Interviewer: The target is a glutaredoxin domain-containing protein from Pentapetalae: MDRVRELASKKAAVIFTKSSCYMCHSITQLFYELGASPAVHELDKDAYGREMEWALRSMGCNPSVPAVFIGGKFVGSSKDVISLHVDGSLKQMLMAAKAIWF

The starting nanobody, numbered sequentially along its chain, is: QVQLVESGGGLVQPGGSLRLSCVASGFTFSSYSYLYMGWFRQAPGKEREGLSRINNRRSGSTSYSDSVKGRFTISRDNAKNTVYLQMNSLKPEDTAVYYCARRDLYSGPDEDEYYWGQGTQVTVSS

All structures and effects on binding here are computed rather than measured.

The first trial is R58A/D110Y. The binder's R58, in CDR2, has no stable contact, while its D110, in CDR3, hydrogen-bonds through its backbone to target K11. Is this beneficial, detrimental or neutral?

Designer: Neutral, by prediction, so the start remains the running best. Y110 keeps the bond to K11, plausibly because a backbone bond needs no particular side chain. Binder S107 loses its backbone bond with target V40, at no apparent net cost.

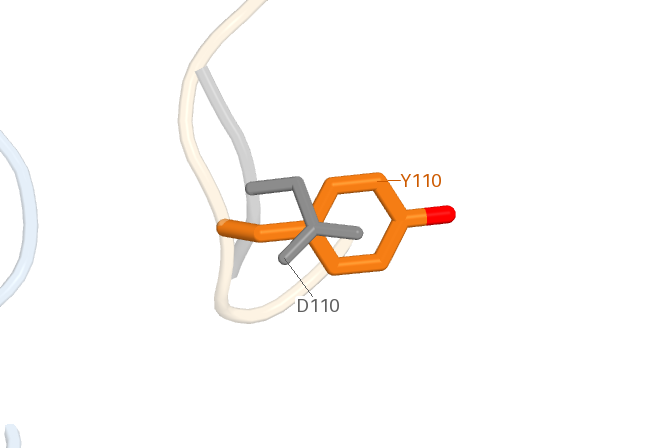
D110Y is shown with the old side chain gray and the new one orange, with no target residue (otherwise blue) near enough to draw. These views use one predicted model apiece and draw its polar contacts as dashes; the text goes by what most predictions agree on, which may be fewer bonds.

Interviewer: In CDR3, L105 rests against target Y32, G35 and S37, and Y114 against target W101. How does L105F/Y114E bind compared with the running best?

Designer: About as well, in the model, so it isn't kept. F105 holds G35 and S37 but loses Y32. E114 hydrogen-bonds to W101, which also gains packing from binder A101. Gains and losses may cancel.

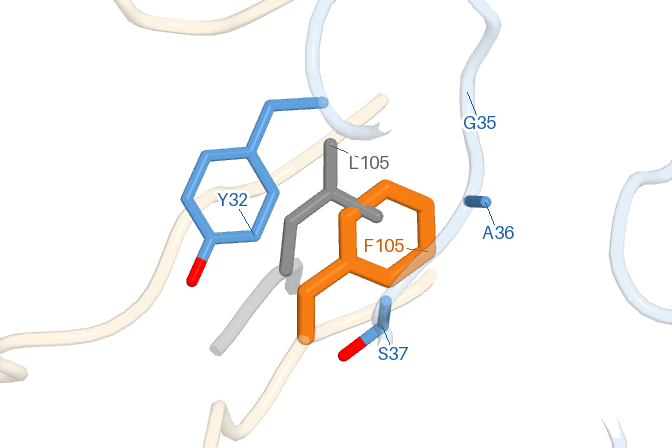
L105F is shown with target Y32, G35, A36 and S37.

Interviewer: How would you describe the impact of Y114L alone, replacing the ring that lies against target W101?

Designer: Negative, most likely, and it is dropped. The variant has no reliable predicted pose. Tyrosine and glutamate can both hydrogen-bond to tryptophan and leucine cannot, which may matter, though glutamate came with a second replacement.

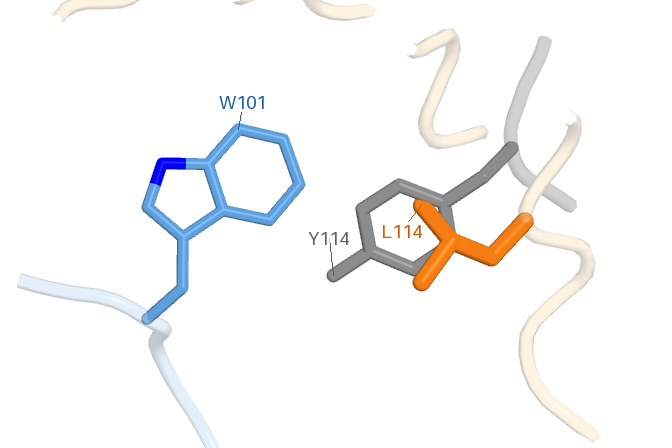
Y114L is shown with target W101.

Interviewer: In CDR3, Y106 bonds through its backbone to target S37, and P109 grazes target K10, K11 and A39. Should I expect Y106M/P109S to boost binding?

Designer: Yes, a boost is predicted, and this becomes the running best. M106 packs against the target's helical Y32, and the backbones of binder L105, G108 and S109 now bond to S37. Binder S107 lets go of target V40, and G108 of K11. Removing proline may let the loop settle around S37 while flexible methionine fits against the aromatic ring, but neither replacement can be credited alone.

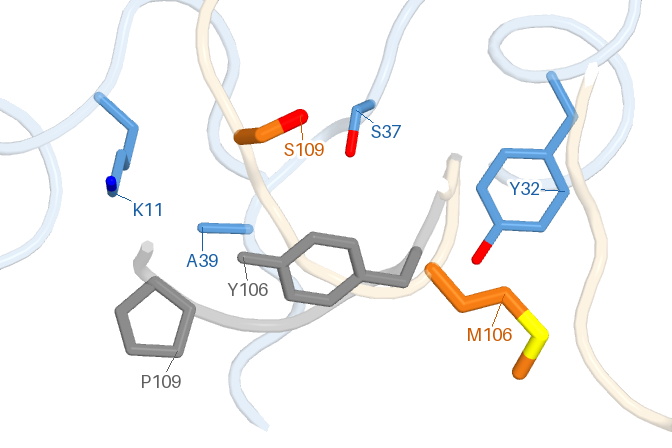
Y106M/P109S is shown with target K11, Y32, S37 and A39.

Interviewer: Binder L105 now has that S37 bond as well as its packing, while S107 only brushes target S37. Which label fits L105F/S107I: beneficial, detrimental or neutral?

Designer: Strongly detrimental, by prediction, with no dependable pose. Phenylalanine was tolerated earlier, so the cause could be isoleucine, or a rearranged loop with less room for a ring.

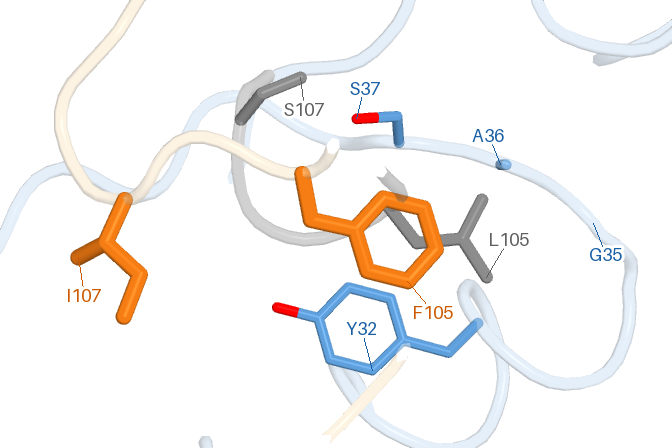
L105F/S107I is laid onto the earlier design's pose beside target Y32, G35, A36 and S37.

Interviewer: S33, in CDR1, makes no lasting contact, and binder S109 has its backbone bond to target S37. How does S33G/S109R compare with the running best?

Designer: It is predicted to bind more tightly, and both replacements carry forward. R109 keeps the bond, G33 still has no lasting contact, and framework S63 gains packing against target F102. These contacts don't clearly explain the gain or say which replacement supplies it.

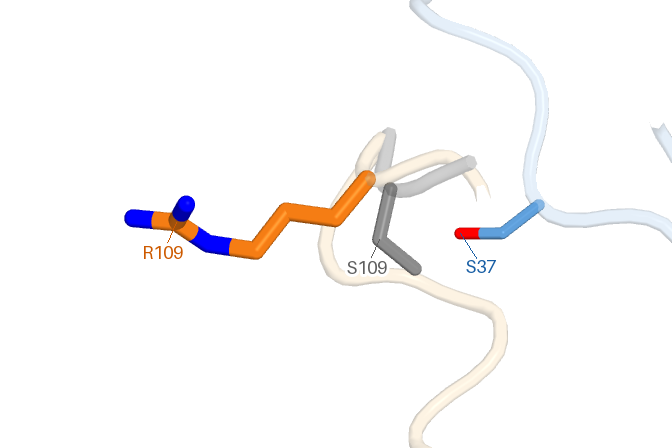
S109R is shown with target S37.

Interviewer: Binder L105 lies against target Y32 and G35, and both it and binder G108 make backbone bonds to target S37. What is the impact of L105I/G108D?

Designer: Very negative, most likely. I105 touches Y32 and S37 but loses G35, D108 only skims target K11, and both backbone bonds disappear. Isoleucine branches close to the backbone, and aspartate lacks glycine's freedom, so either could distort the loop.

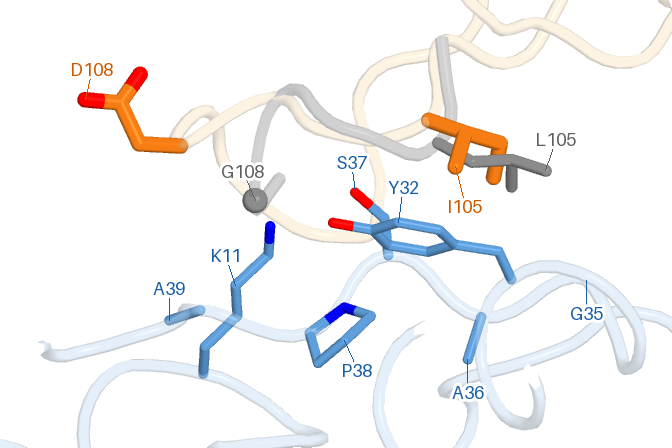
L105I/G108D is shown with target K11, Y32 and G35 through A39.

Interviewer: G108A/D110V replaces that same S37-bonded glycine, plus D110, which now leans on target K11 and bonds to the backbone of target A12. Should I expect a boost?

Designer: No, expect a decline. A108 has no stable contact, V110 hardly reaches K11, and binder S107 loses a hydrogen bond to S37. Even a methyl group may hinder the turn at 108, and valine's side chain cannot hydrogen-bond, but their effects aren't separated here.

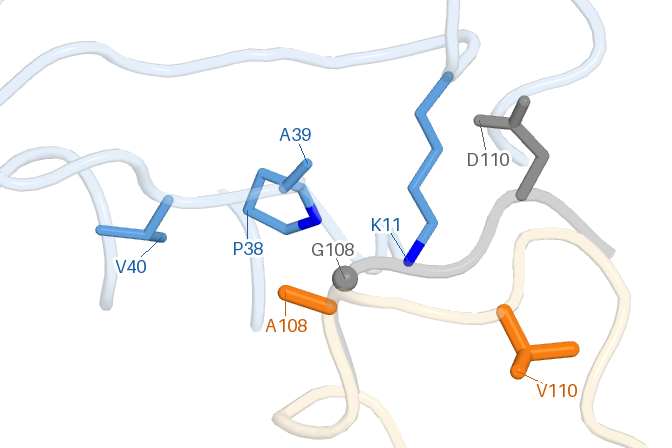
G108A/D110V is shown with target K11, P38, A39 and V40, the old binder laid onto the new pose.

Interviewer: Take D110Y alone, replacing the aspartate that meets target K11 and A12. Beneficial, detrimental or neutral?

Designer: Neutral in the prediction, so the running best stands. Y110 packs against target L7, K10 and A39. Binder G108 trades its bond to target S37 for one to V40. The large ring's new contacts may make up for those lost, so a negative charge seems optional here.

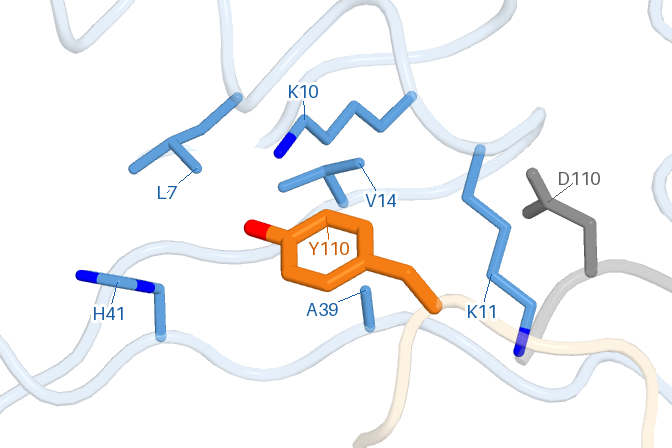
D110Y is shown with target L7, K10, K11, V14, A39 and H41, the old binder laid onto the new pose.

Interviewer: Binder L105 and M106 both press on target Y32, with L105 also meeting G35 and bonding to S37. How does L105I/M106Y compare?

Designer: Its modelled binding is much weaker. I105 touches target Y32, A36 and S37, but again loses G35 and the backbone bond, while Y106 makes only glancing contact. The repeated pattern casts suspicion on isoleucine, without isolating it.

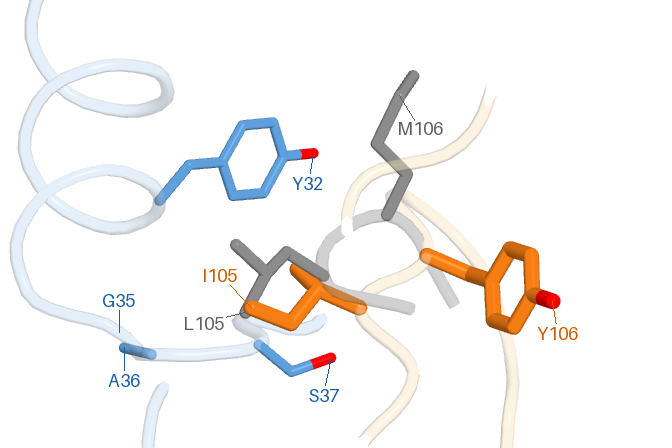
L105I/M106Y is shown with target Y32, G35, A36 and S37.

Interviewer: How would you describe the impact of M106Y/R109P, where the methionine sits against target Y32 and the arginine's backbone bonds to target S37?

Designer: Sharply negative, the model suggests. This restores both starting residues. Y106 still meets Y32, but P109 merely grazes target K11 and A39, and both it and binder G108 lack the bond to S37. Proline has no backbone NH and stiffens the loop, which could explain why serine and arginine support that bond and proline doesn't.

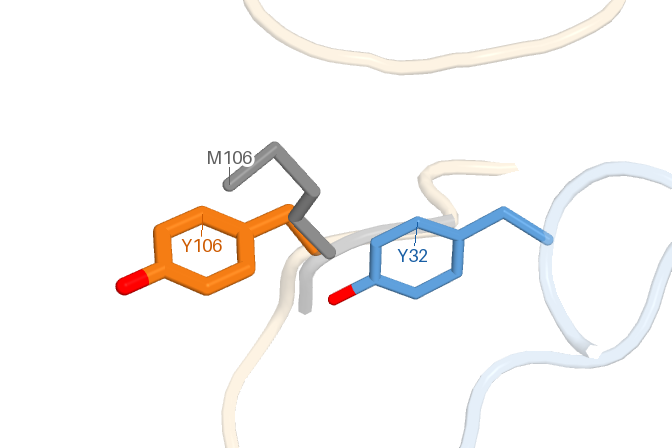
M106Y is shown with target Y32.

Interviewer: In CDR2, R53 hydrogen-bonds to the backbone of target L34 and lies against target F102, while R57 has no regular partner. Should R53Y/R57Y boost binding?

Designer: No, expect a steep decline. No trustworthy pose emerges. R53 is the likelier loss, since arginine can reach a backbone carbonyl while lying along an aromatic ring, a geometry tyrosine may not reproduce.

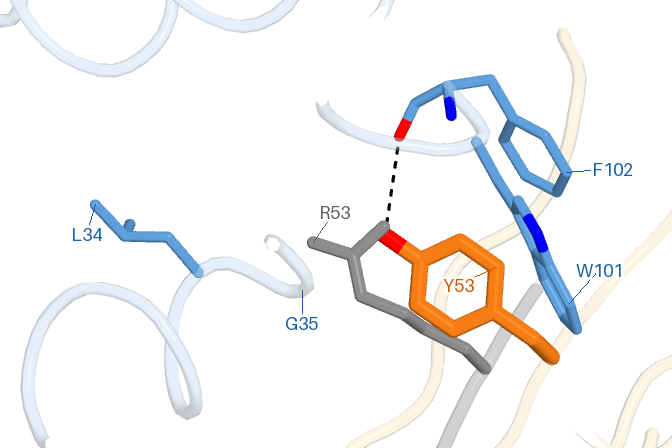
R53Y is shown with target L34, G35, W101 and F102.

Interviewer: L105W/G108D changes the leucine against target Y32 and G35, and the glycine that, like it, bonds to target S37. Which label would you choose?

Designer: Detrimental, by a large predicted margin. The model cannot place this binder with confidence. Tryptophan may be too bulky so near the target's backbone, though G108D also appeared in an earlier steep decline.

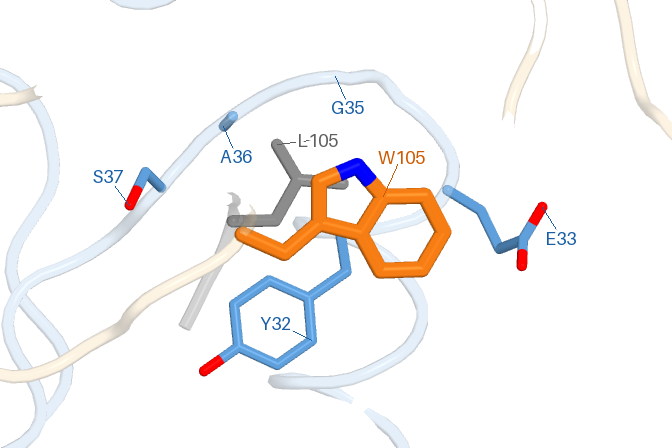
L105W is shown with target Y32, E33, G35, A36 and S37.

Interviewer: The binder's L35, in CDR1, has no consistent contact with the target. How does L35Y bind compared with the running best?

Designer: More tightly, by prediction, and it becomes the running best. Y35 has no consistent contact either, but neighbouring binder Y34 switches its hydrogen bond from target E33 to Q29. Binder S61 and R103 lose bonds to target E33 and G35, respectively. The benefit seems indirect, perhaps from the larger ring repositioning CDR1 against the target's helix.

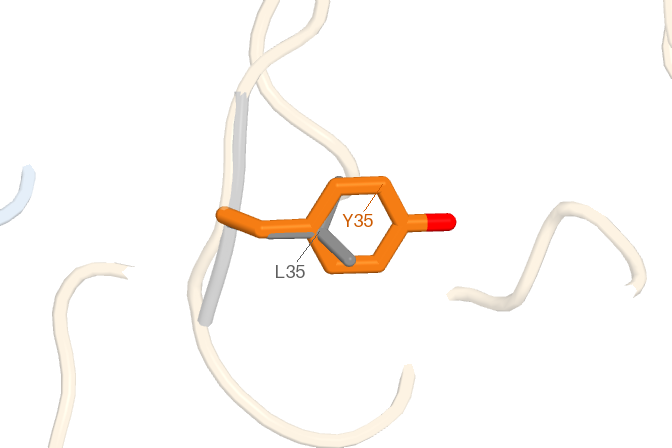
L35Y is shown with no target residue near enough to draw.

Interviewer: Y36, in CDR1, covers target G35. E111, in CDR3, forms a salt bridge with target K11 and touches A12. What is the impact of Y36V/E111S?

Designer: Strongly negative, most likely. V36 loses steady contact, and S111 scarcely meets K11. Valine is probably too short to reach the surface that glycine leaves open, and serine has no charge to pair with lysine. Either loss could dominate.

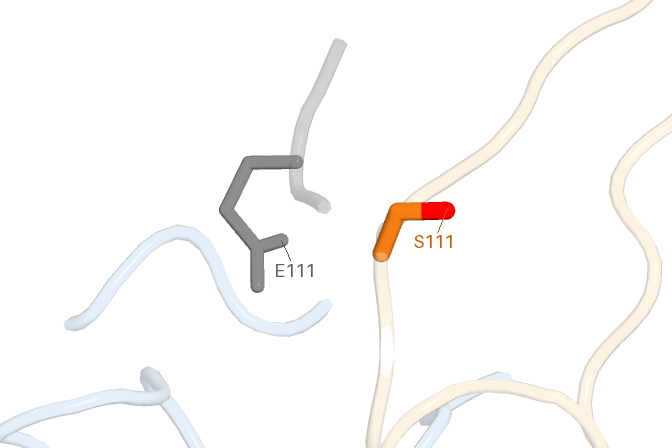
E111S is shown with the old binder laid onto the new pose and no target residue near enough to draw.

Interviewer: Binder R53 now bonds to the backbones of target L34 and F102 and packs against F102. Binder L105 spans target Y32, G35 and S37, with its S37 bond intact. Should I expect a boost from R53I/L105V?

Designer: No, expect a large drop, with no credible pose to inspect. Isoleucine cannot make arginine's side-chain hydrogen bonds, and valine is shorter than leucine and branches earlier, so both sites may suffer.

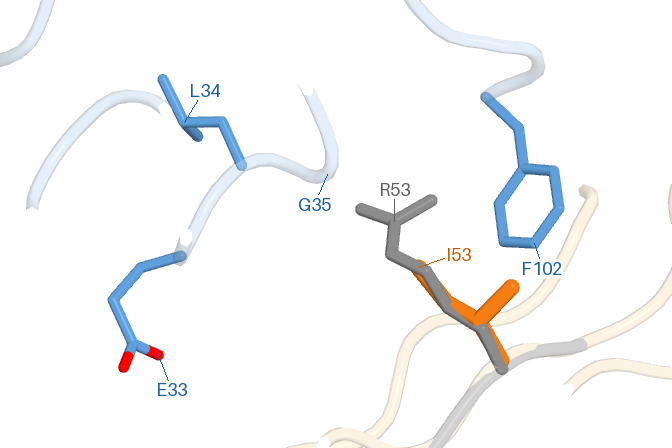
R53I is laid onto the earlier design's pose beside target E33, L34, G35 and F102.

Interviewer: L105P alone replaces that leucine on target Y32, G35 and S37. Beneficial, detrimental or neutral?

Designer: Severely detrimental, as computed, and the pose is too uncertain to read. Proline removes both leucine's reach and the backbone NH, so it probably disrupts packing and hydrogen bonding together.

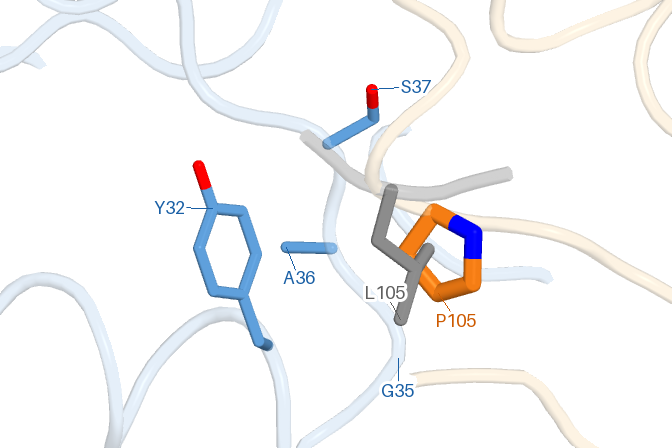
L105P is shown with target Y32, G35, A36 and S37.

Interviewer: Which design is best overall?

Designer: The one carrying S33G/L35Y/Y106M/P109R, with position 109 passing through serine on the way. It is predicted to bind far better than the start, with a confidently modelled interface. Its sequence is: QVQLVESGGGLVQPGGSLRLSCVASGFTFSSYGYYYMGWFRQAPGKEREGLSRINNRRSGSTSYSDSVKGRFTISRDNAKNTVYLQMNSLKPEDTAVYYCARRDLMSGRDEDEYYWGQGTQVTVSS

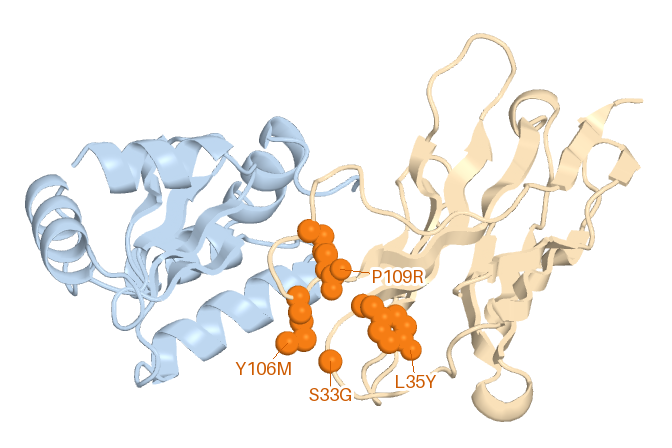
The whole final complex is shown with the target pale blue, the binder pale orange and the side chains that differ from the start as orange spheres.

Interviewer: What does this target want from a binder?

Designer: The predictions favor a CDR3 whose backbone can hydrogen-bond along the target's loop at S37 and P38. On the binder, that goes with leucine at 105 across target Y32, G35 and S37, methionine at 106 against Y32, glycine at 108, and a residue with a backbone NH, such as arginine, at 109. Binder E111 supplies the charge opposite target K11, while 110 accepts aspartate or tyrosine.

Around that loop, they favor binder Y36 over target G35, binder R53 reaching target L34 and F102, and binder Y114 against target W101, with tyrosine at binder position 35 apparently helping indirectly. Binder Y34 and N55 meet the target's helix, and framework F40, S63 and S65 meet its aromatic tail, though no trial varies these.

The predictions argue most directly against proline at 105 and leucine at 114. From paired replacements, they also discourage isoleucine, valine or tryptophan at 105, alanine or aspartate at 108, proline at 109, losing arginine at 53, and shrinking 36 and 111 together.